Nanobody variants against the chaperone SecB

The target was the protein-export chaperone SecB from Fusicatenibacter saccharivorans.

Target sequence: MNIDKNEKSILRLEKIVVEDISFKRFNTEATKIEKDAEVSFSKQLNQMEKSLYKVTVSVGINSNSVCNMNITMSGFFRLEEDSTLGKRLLQTNAVAILFPYVRSQLTLLTSQPGFDPVILPVMNINALFANEKY

Starting nanobody, numbered sequentially along the chain: EVQLAESGGGLVEPGGSLRLSCAASGRGFSDYDMGWGRQAPGKQRELVATIFTNGWRLYVDSVKGRFTISRDNAKNTVYLQMNSLKPEDTAVYYCNADPLTRGGGWLTSWGQGTQVTVSS

The two are predicted to dock like this:
């Protein structure tokens, strides 16, 4: 695989914001999320200016008998080259750059009294969006 | 190394149901995130569902509420229960396995696939 070795020089992360955080507890006696909880993941790309793009990532965890939570975060990326490769990097590398921030926020959100902290499983970001045969 | 064999595909009417199975061979099944992808004619393969080693499940929006992924570690098998099938679900469905200890690169193992066709 010939991944762009200078990803940061092509994509510049200028700003990260939290768009939404939600946490709703259904059972105050439950101290941890169920083993079969459902995870949801979505992303959105919006062009803000000629070379500035907003990549938004949402991750939700649904444990019906325990809690629901969601974190939505956006990163603002400056793209040095406006090309098909550049837009593909926004869809993949930008998400990979944001994901640790989302994971950190979910862990903080679950570090509440009476609740065991949640650490998202390791995820292969590329497998979540597209499969390449190479 | 794990080898994967899918089964359970077929022809079904819209609104119908199918259950796909994926038998895995090799050691360490419980250490793999297991999942299903699908590829429709002329399209790229896309993720459908993943069941993580901790039991958490992930679904893409287009199948959430209709498909259920599950695993049986004693039988080294992962399942995909597909309900309320739509013509746009027509695709070859591939089972995949992703090892926990590899964080980088493209080391996902895929099976040979099983055809699902939804048409009236």
């Amino acid at each position: 695989m010939n991944i762009d070795k200078n990803e940061k020089s092509i994509l510049r992360l200028e700003k990260i914001v939290v768009e939404d955080i939600s946490f709703k507890r259904f059972n105050t006696e439950a101290t941890k999320i169920e083993k079969d909880a459902e995870v949801s993941f979505s992303k959105q790309l919006n062009q803000m200016e000629k070379s500035l793009y907003k990549v938004t990532v949402s991750v939700g965890i649904n444990s019906n008998s325990v809690c629901n939570m969601n974190i939505t975060m956006s990163g603002f990326f400056r793209l040095e080259e406006d090309s098909t490769l550049g837009k593909r990097l926004l869809q993949t590398n930008a998400v990979a750059i944001l994901f640790p921030y989302v994971r950190s926020q979910l862990t903080l959100l679950t570090s509440q009294p009476g609740f065991d902290p949640v650490i998202l499983p390791v995820m292969n970001i590329n497998a979540l969006f597209a499969n390449e045969k190479y | 190394e794990v080898q994967l064999a899918e089964s359970g595909g077929g022809l079904v009417e819209p609104g119908g149901s199918l259950r796909l199975s994926c038998a895995a061979s090799g050691r360490g099944f419980s250490d793999y995130d297991m999942g299903w992808g699908r590829q429709a004619p002329g399209k790229q393969r896309e993720l459908v569902a993943t069941i993580f080693t901790n039991g958490w499940r992930l679904y893409v929006d287009s199948v959430k509420g209709r498909f259920t992924i599950s695993r049986d570690n004693a039988k080294n098998t992962v399942y995909l229960q597909m309900n309320s099938l739509k013509p746009e679900d027509t695709a070859v469905y591939y089972c995949n396995a992703d090892p926990l200890t590899r964080g980088g690169g493209w080391l996902t193992s895929w099976g040979q696939g099983t055809q699902v066709t939804v048409s009236s």

All structures and binding effects described here were computational predictions, not measurements.

For this binder, N54Y together with W56T in CDR2 was predicted to hinder binding. The binder's W56 had lain against the target's I33, K35, A37, V39, I61, V118 and P121 and made hydrogen bonds to the backbone of E34 and K35, whereas N54 only grazed the target. The variant could not be placed reliably. Threonine probably cannot cover what an indole does, though the new tyrosine may share the blame.

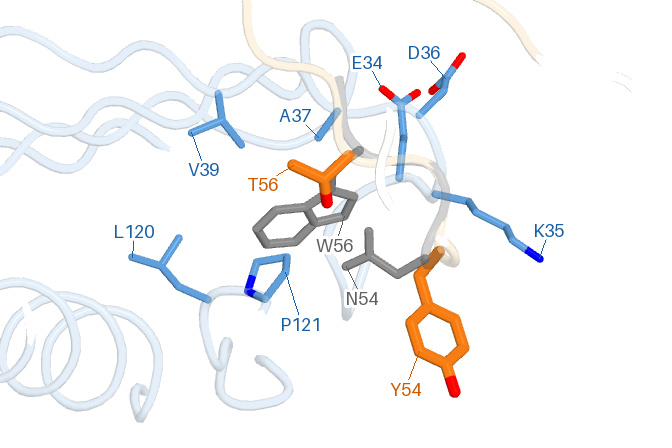
W56T and N54Y laid onto the parent's pose near target E34, K35, V39 and P121, with old side chains gray, new ones orange and target residues blue. Each close-up shows one of several predicted models, with close polar atoms joined by dashes; a bond that most other predictions lack is treated as absent in the text.

For G55Y, also in CDR2, computed binding was higher. The glycine had only brushed the target's K35 and D36, while the tyrosine rested against K35. A lysine's long aliphatic stem makes a good partner for an aromatic ring, which plausibly explains the gain. This variant became the parent.

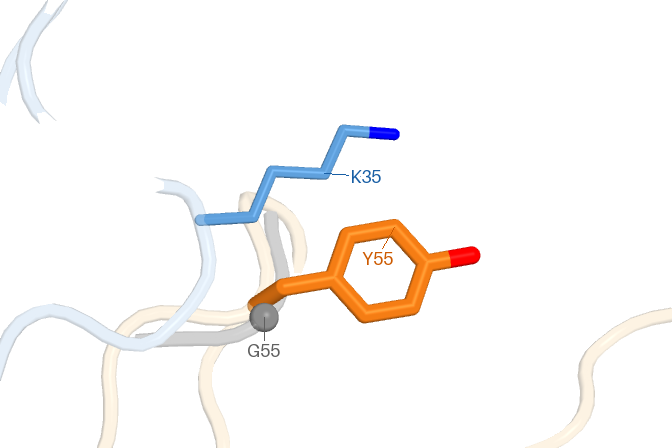
G55Y beside target K35.

When the binder carried N54A along with L100N, G105Y and W106I in CDR3, it was expected to bind far less strongly. The original residues had made only glancing contacts: N54 near the target's P121, L100 near V122, and G105 and W106 near Y134. No dependable pose emerged, so the loss could not be traced to any one swap, and the parent stood.

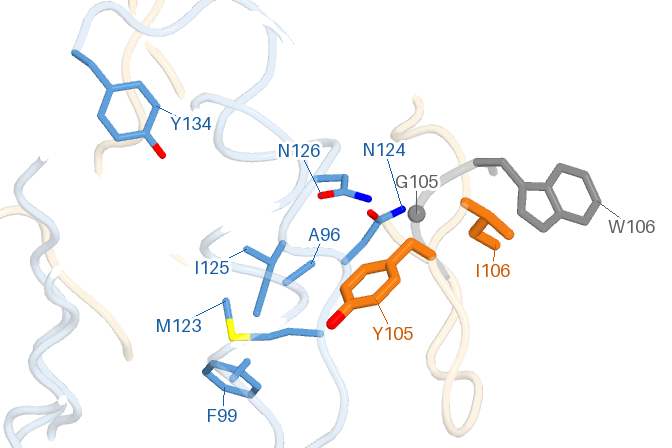
G105Y and W106I near target M123, N124, N126 and Y134.

With D33N in CDR1, modelled binding came out stronger than for the parent. The aspartate had scarcely reached the target's V122, but the asparagine formed a hydrogen bond to its backbone. An amide can donate to a backbone carbonyl, which a charged carboxylate cannot, and that likely made the difference. N33 was carried forward.

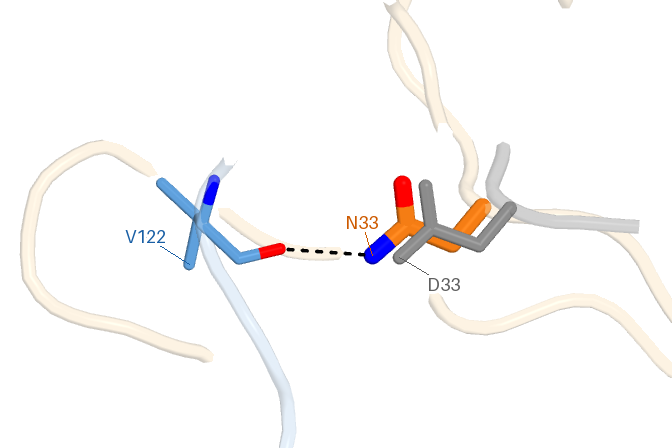
D33N beside target V122.

Under T101M in CDR3, the predicted interface became neither stronger nor weaker. The threonine's faint contact with the target's V122 disappeared, and the methionine found no lasting partner. The binder's L58 also lost touch with the target's V39, at no evident cost. The swap was not kept.

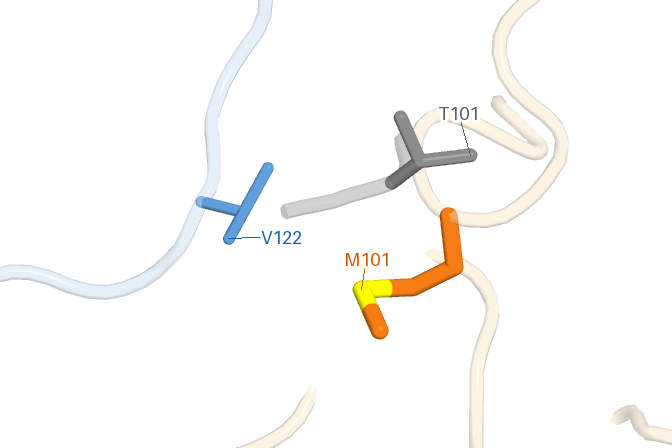
T101M near target V122.

For this binder, the reversion Y55G was predicted to hinder binding. The ring's contact with the target's K35 gave way to a marginal approach to K35 and D36, and the pose shifted. The tyrosine therefore seemed to matter with N33 present too, perhaps by steadying CDR2, and it stayed.

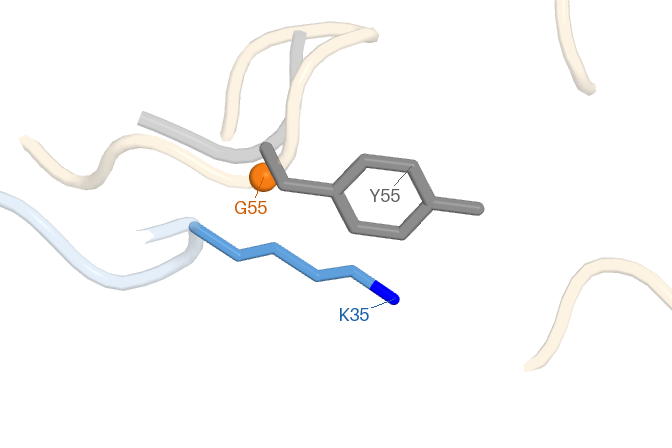
Y55G beside target K35.

For D98L with L100S in CDR3, computed binding was lower. The binder's D98 had lain against the target's N124 and hydrogen-bonded to it, while L100 leaned on V122 and N124. Leucine at 98 made no persistent contact, and serine at 100 only skimmed V122. The pair gave up both a hydrogen bond and nonpolar cover, either of which could account for the loss, and was discarded.

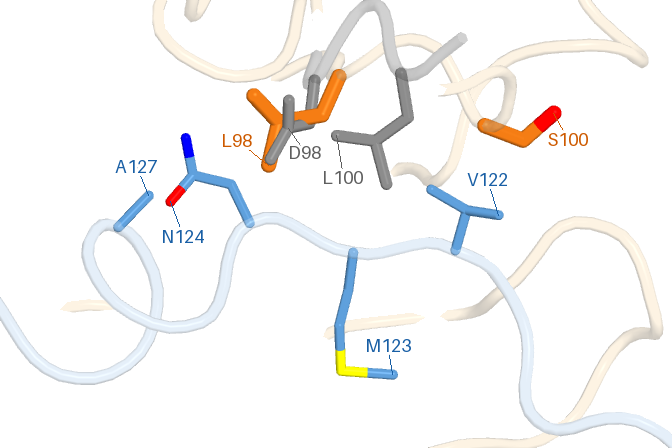
L100S and D98L near target V122, M123, N124 and A127.

When the binder was given W106L in CDR3, it was expected to bind about as strongly as before. Neither side chain engaged the target consistently, so in this parent the indole apparently had little to lose. The tryptophan was retained.

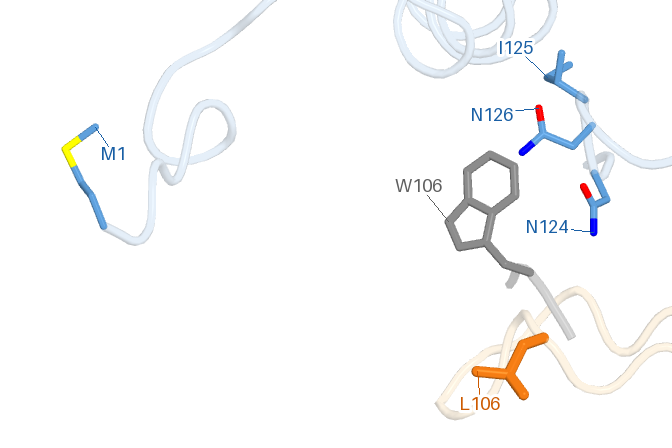
W106L near target N124, I125 and N126.

With W106S, modelled binding came out about equal to the parent's. Serine, like tryptophan, made no regular contact, suggesting that neither size nor polarity mattered much here at this stage. The parent was unchanged.

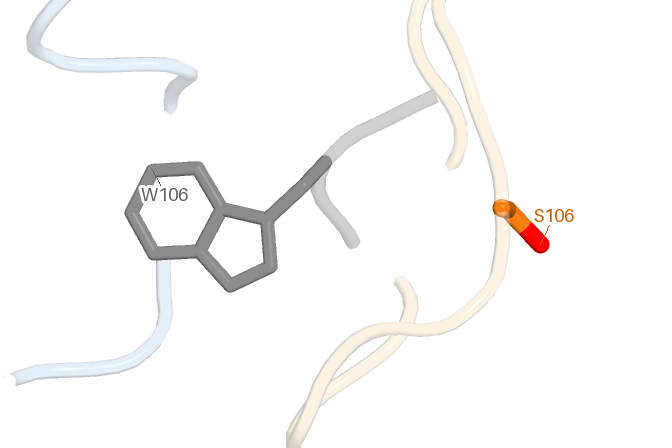
W106S with the parent laid onto the new pose, and no target residue near enough to draw.

Under L58F in CDR2 and R102E in CDR3, the predicted interface became stronger. The leucine had touched the target's V39, whereas the phenylalanine lay against F41, in the same strand, and helical L128. A larger ring bridging these hydrophobic residues is an attractive explanation. Position 102 held no contact before or after, but its charge reversal may also have contributed. Both swaps entered the parent.

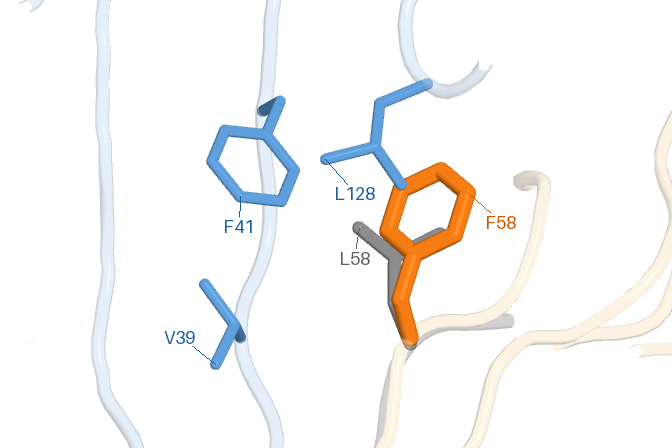
L58F among target V39, F41 and L128.

For this binder, F52L and Y55Q in CDR2, combined with G104H and W106F in CDR3, were predicted to hinder binding severely. The binder's F52 had spanned the target's P121, M123 and L128, and leucine no longer reached L128. Glutamine at 55 only grazed K35 and D36. The backbone hydrogen bond from G104 to the target's N126 vanished, as did a contact that W106 made with N126 in this parent. These losses may have added up, but none was isolated, and the set was dropped.

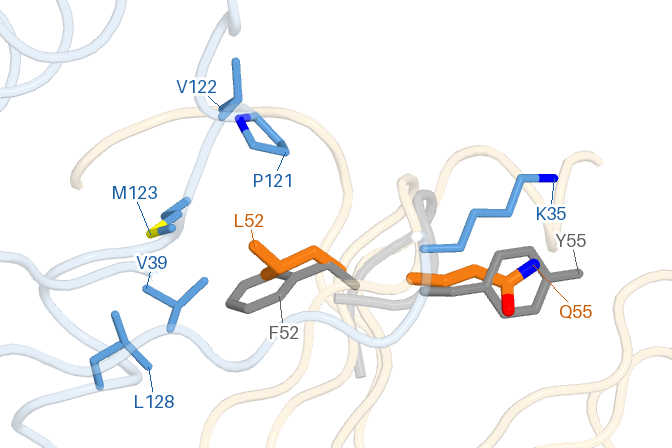
F52L and Y55Q near target K35, P121, M123 and L128.

For G28N and M34I in CDR1, combined with P99L and G103S in CDR3, computed binding was higher. None of the new side chains stayed in contact with the target, and of the old residues only G103 had brushed it, at N126. Yet the binder's unchanged W106 now settled against the target's V122, M123 and N124. Replacing a proline and a glycine may have reshaped CDR3, though the CDR1 swaps could also have played a part. All four were carried forward.

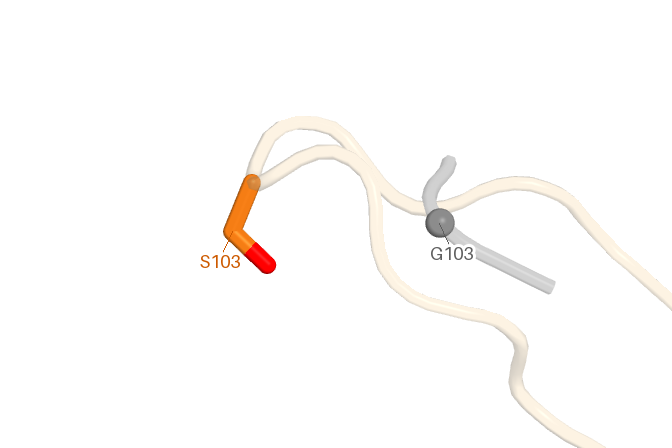
G103S with the parent laid onto the new pose, and no target residue near enough to draw.

When the binder carried N54L and L100I, it was expected to bind far less strongly. Position 54 still met the target's P121 and position 100 still met V122, but the binder's W56 lost its hydrogen bond to the backbone of the target's E34. The contacts hardly explain so large a drop. Asparagine may support the CDR2 turn, although it was never swapped alone. The parent stood.

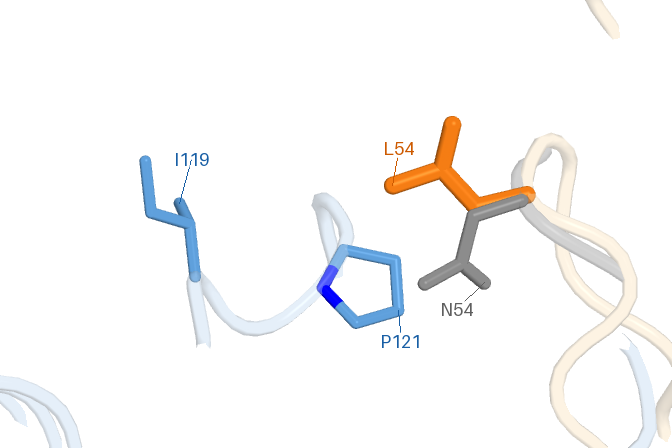
N54L near target I119 and P121.

With W106R, modelled binding came out weaker than for the parent. The tryptophan had covered the target's V122, M123 and N124, while arginine merely grazed N124. A flexible, charged chain probably suits that partly nonpolar stretch poorly. Leucine and serine had been tolerated when the indole lacked contacts, so the position seems to have gained importance once it was engaged. W106 stayed.

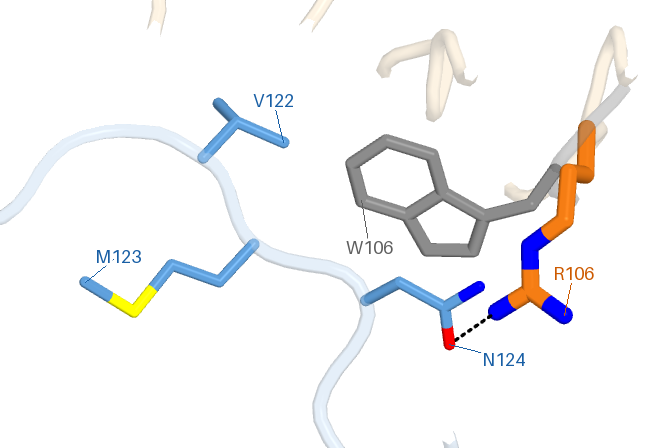
W106R beside target V122, M123 and N124.

Under F58R, the predicted interface became neither stronger nor weaker. Arginine kept the phenylalanine's contacts with the target's F41 and L128, reached V39, hydrogen-bonded to the L128 backbone and formed a salt bridge with E132. Meanwhile the binder's framework residue L47 lost contact with L128. That loss, and the cost of stripping water from a charged group, may have cancelled the gains. F58 was retained.

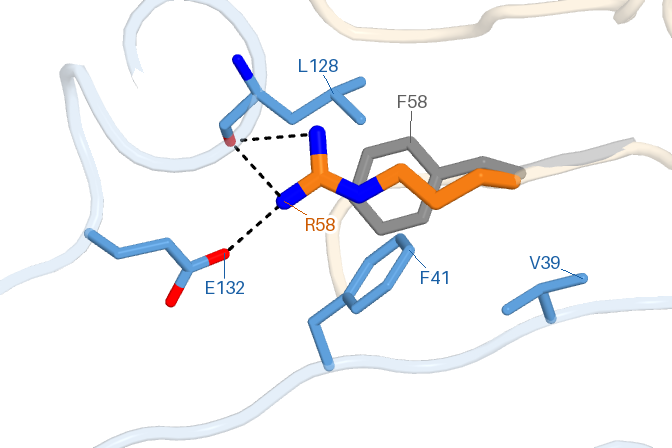
F58R among target V39, F41, L128 and E132.

The best design overall carried G28N, D33N, M34I, G55Y, L58F, P99L, R102E and G103S. Its interface was confidently modelled, and its predicted binding was far better than that of the starting nanobody.

Final sequence: EVQLAESGGGLVEPGGSLRLSCAASGRNFSDYNIGWGRQAPGKQRELVATIFTNYWRFYVDSVKGRFTISRDNAKNTVYLQMNSLKPEDTAVYYCNADLLTESGGWLTSWGQGTQVTVSS

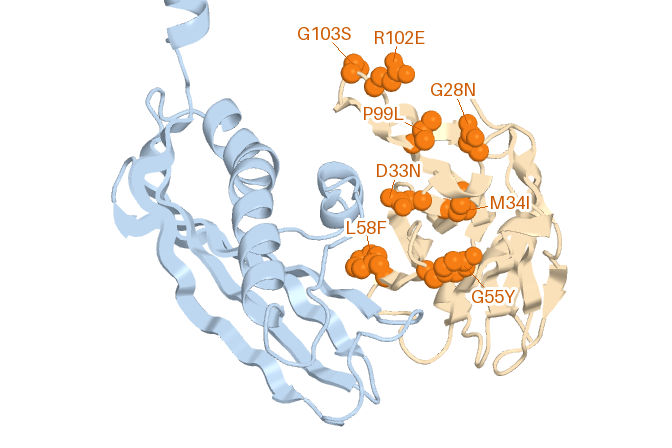
The final complex, with the target pale blue, the binder pale orange and side chains that differ from the start as orange spheres.

The predictions favor an interface built around an aromatic CDR2. The binder's W56 had the broadest reach, from the target's I33 to V39 segment across to I61, V118, L120 and P121, and beside it R57 paired backbone to backbone with the target's A37 and V39. Rings also suited position 52, over the target's P121, M123 and L128, and position 55, against K35. Position 58 accepted phenylalanine or arginine, both able to reach the target's F41 and L128. At the margins, the binder's Y59 met the target's E38, and framework L47 and V60 met the region of L128 and N131.

Along the target's V122 to N124 stretch, the models favor a neutral amide at binder position 33 to bond with the backbone, and tryptophan at 106 once CDR3 presents it. They also support keeping a hydrogen-bond acceptor at 98 and leucine at 100. The clearest things to avoid are glycine at 55, aspartate at 33 and arginine in place of an engaged W106. Replacing F52, N54, W56, D98 or L100 also looks risky, though each was changed only alongside other swaps.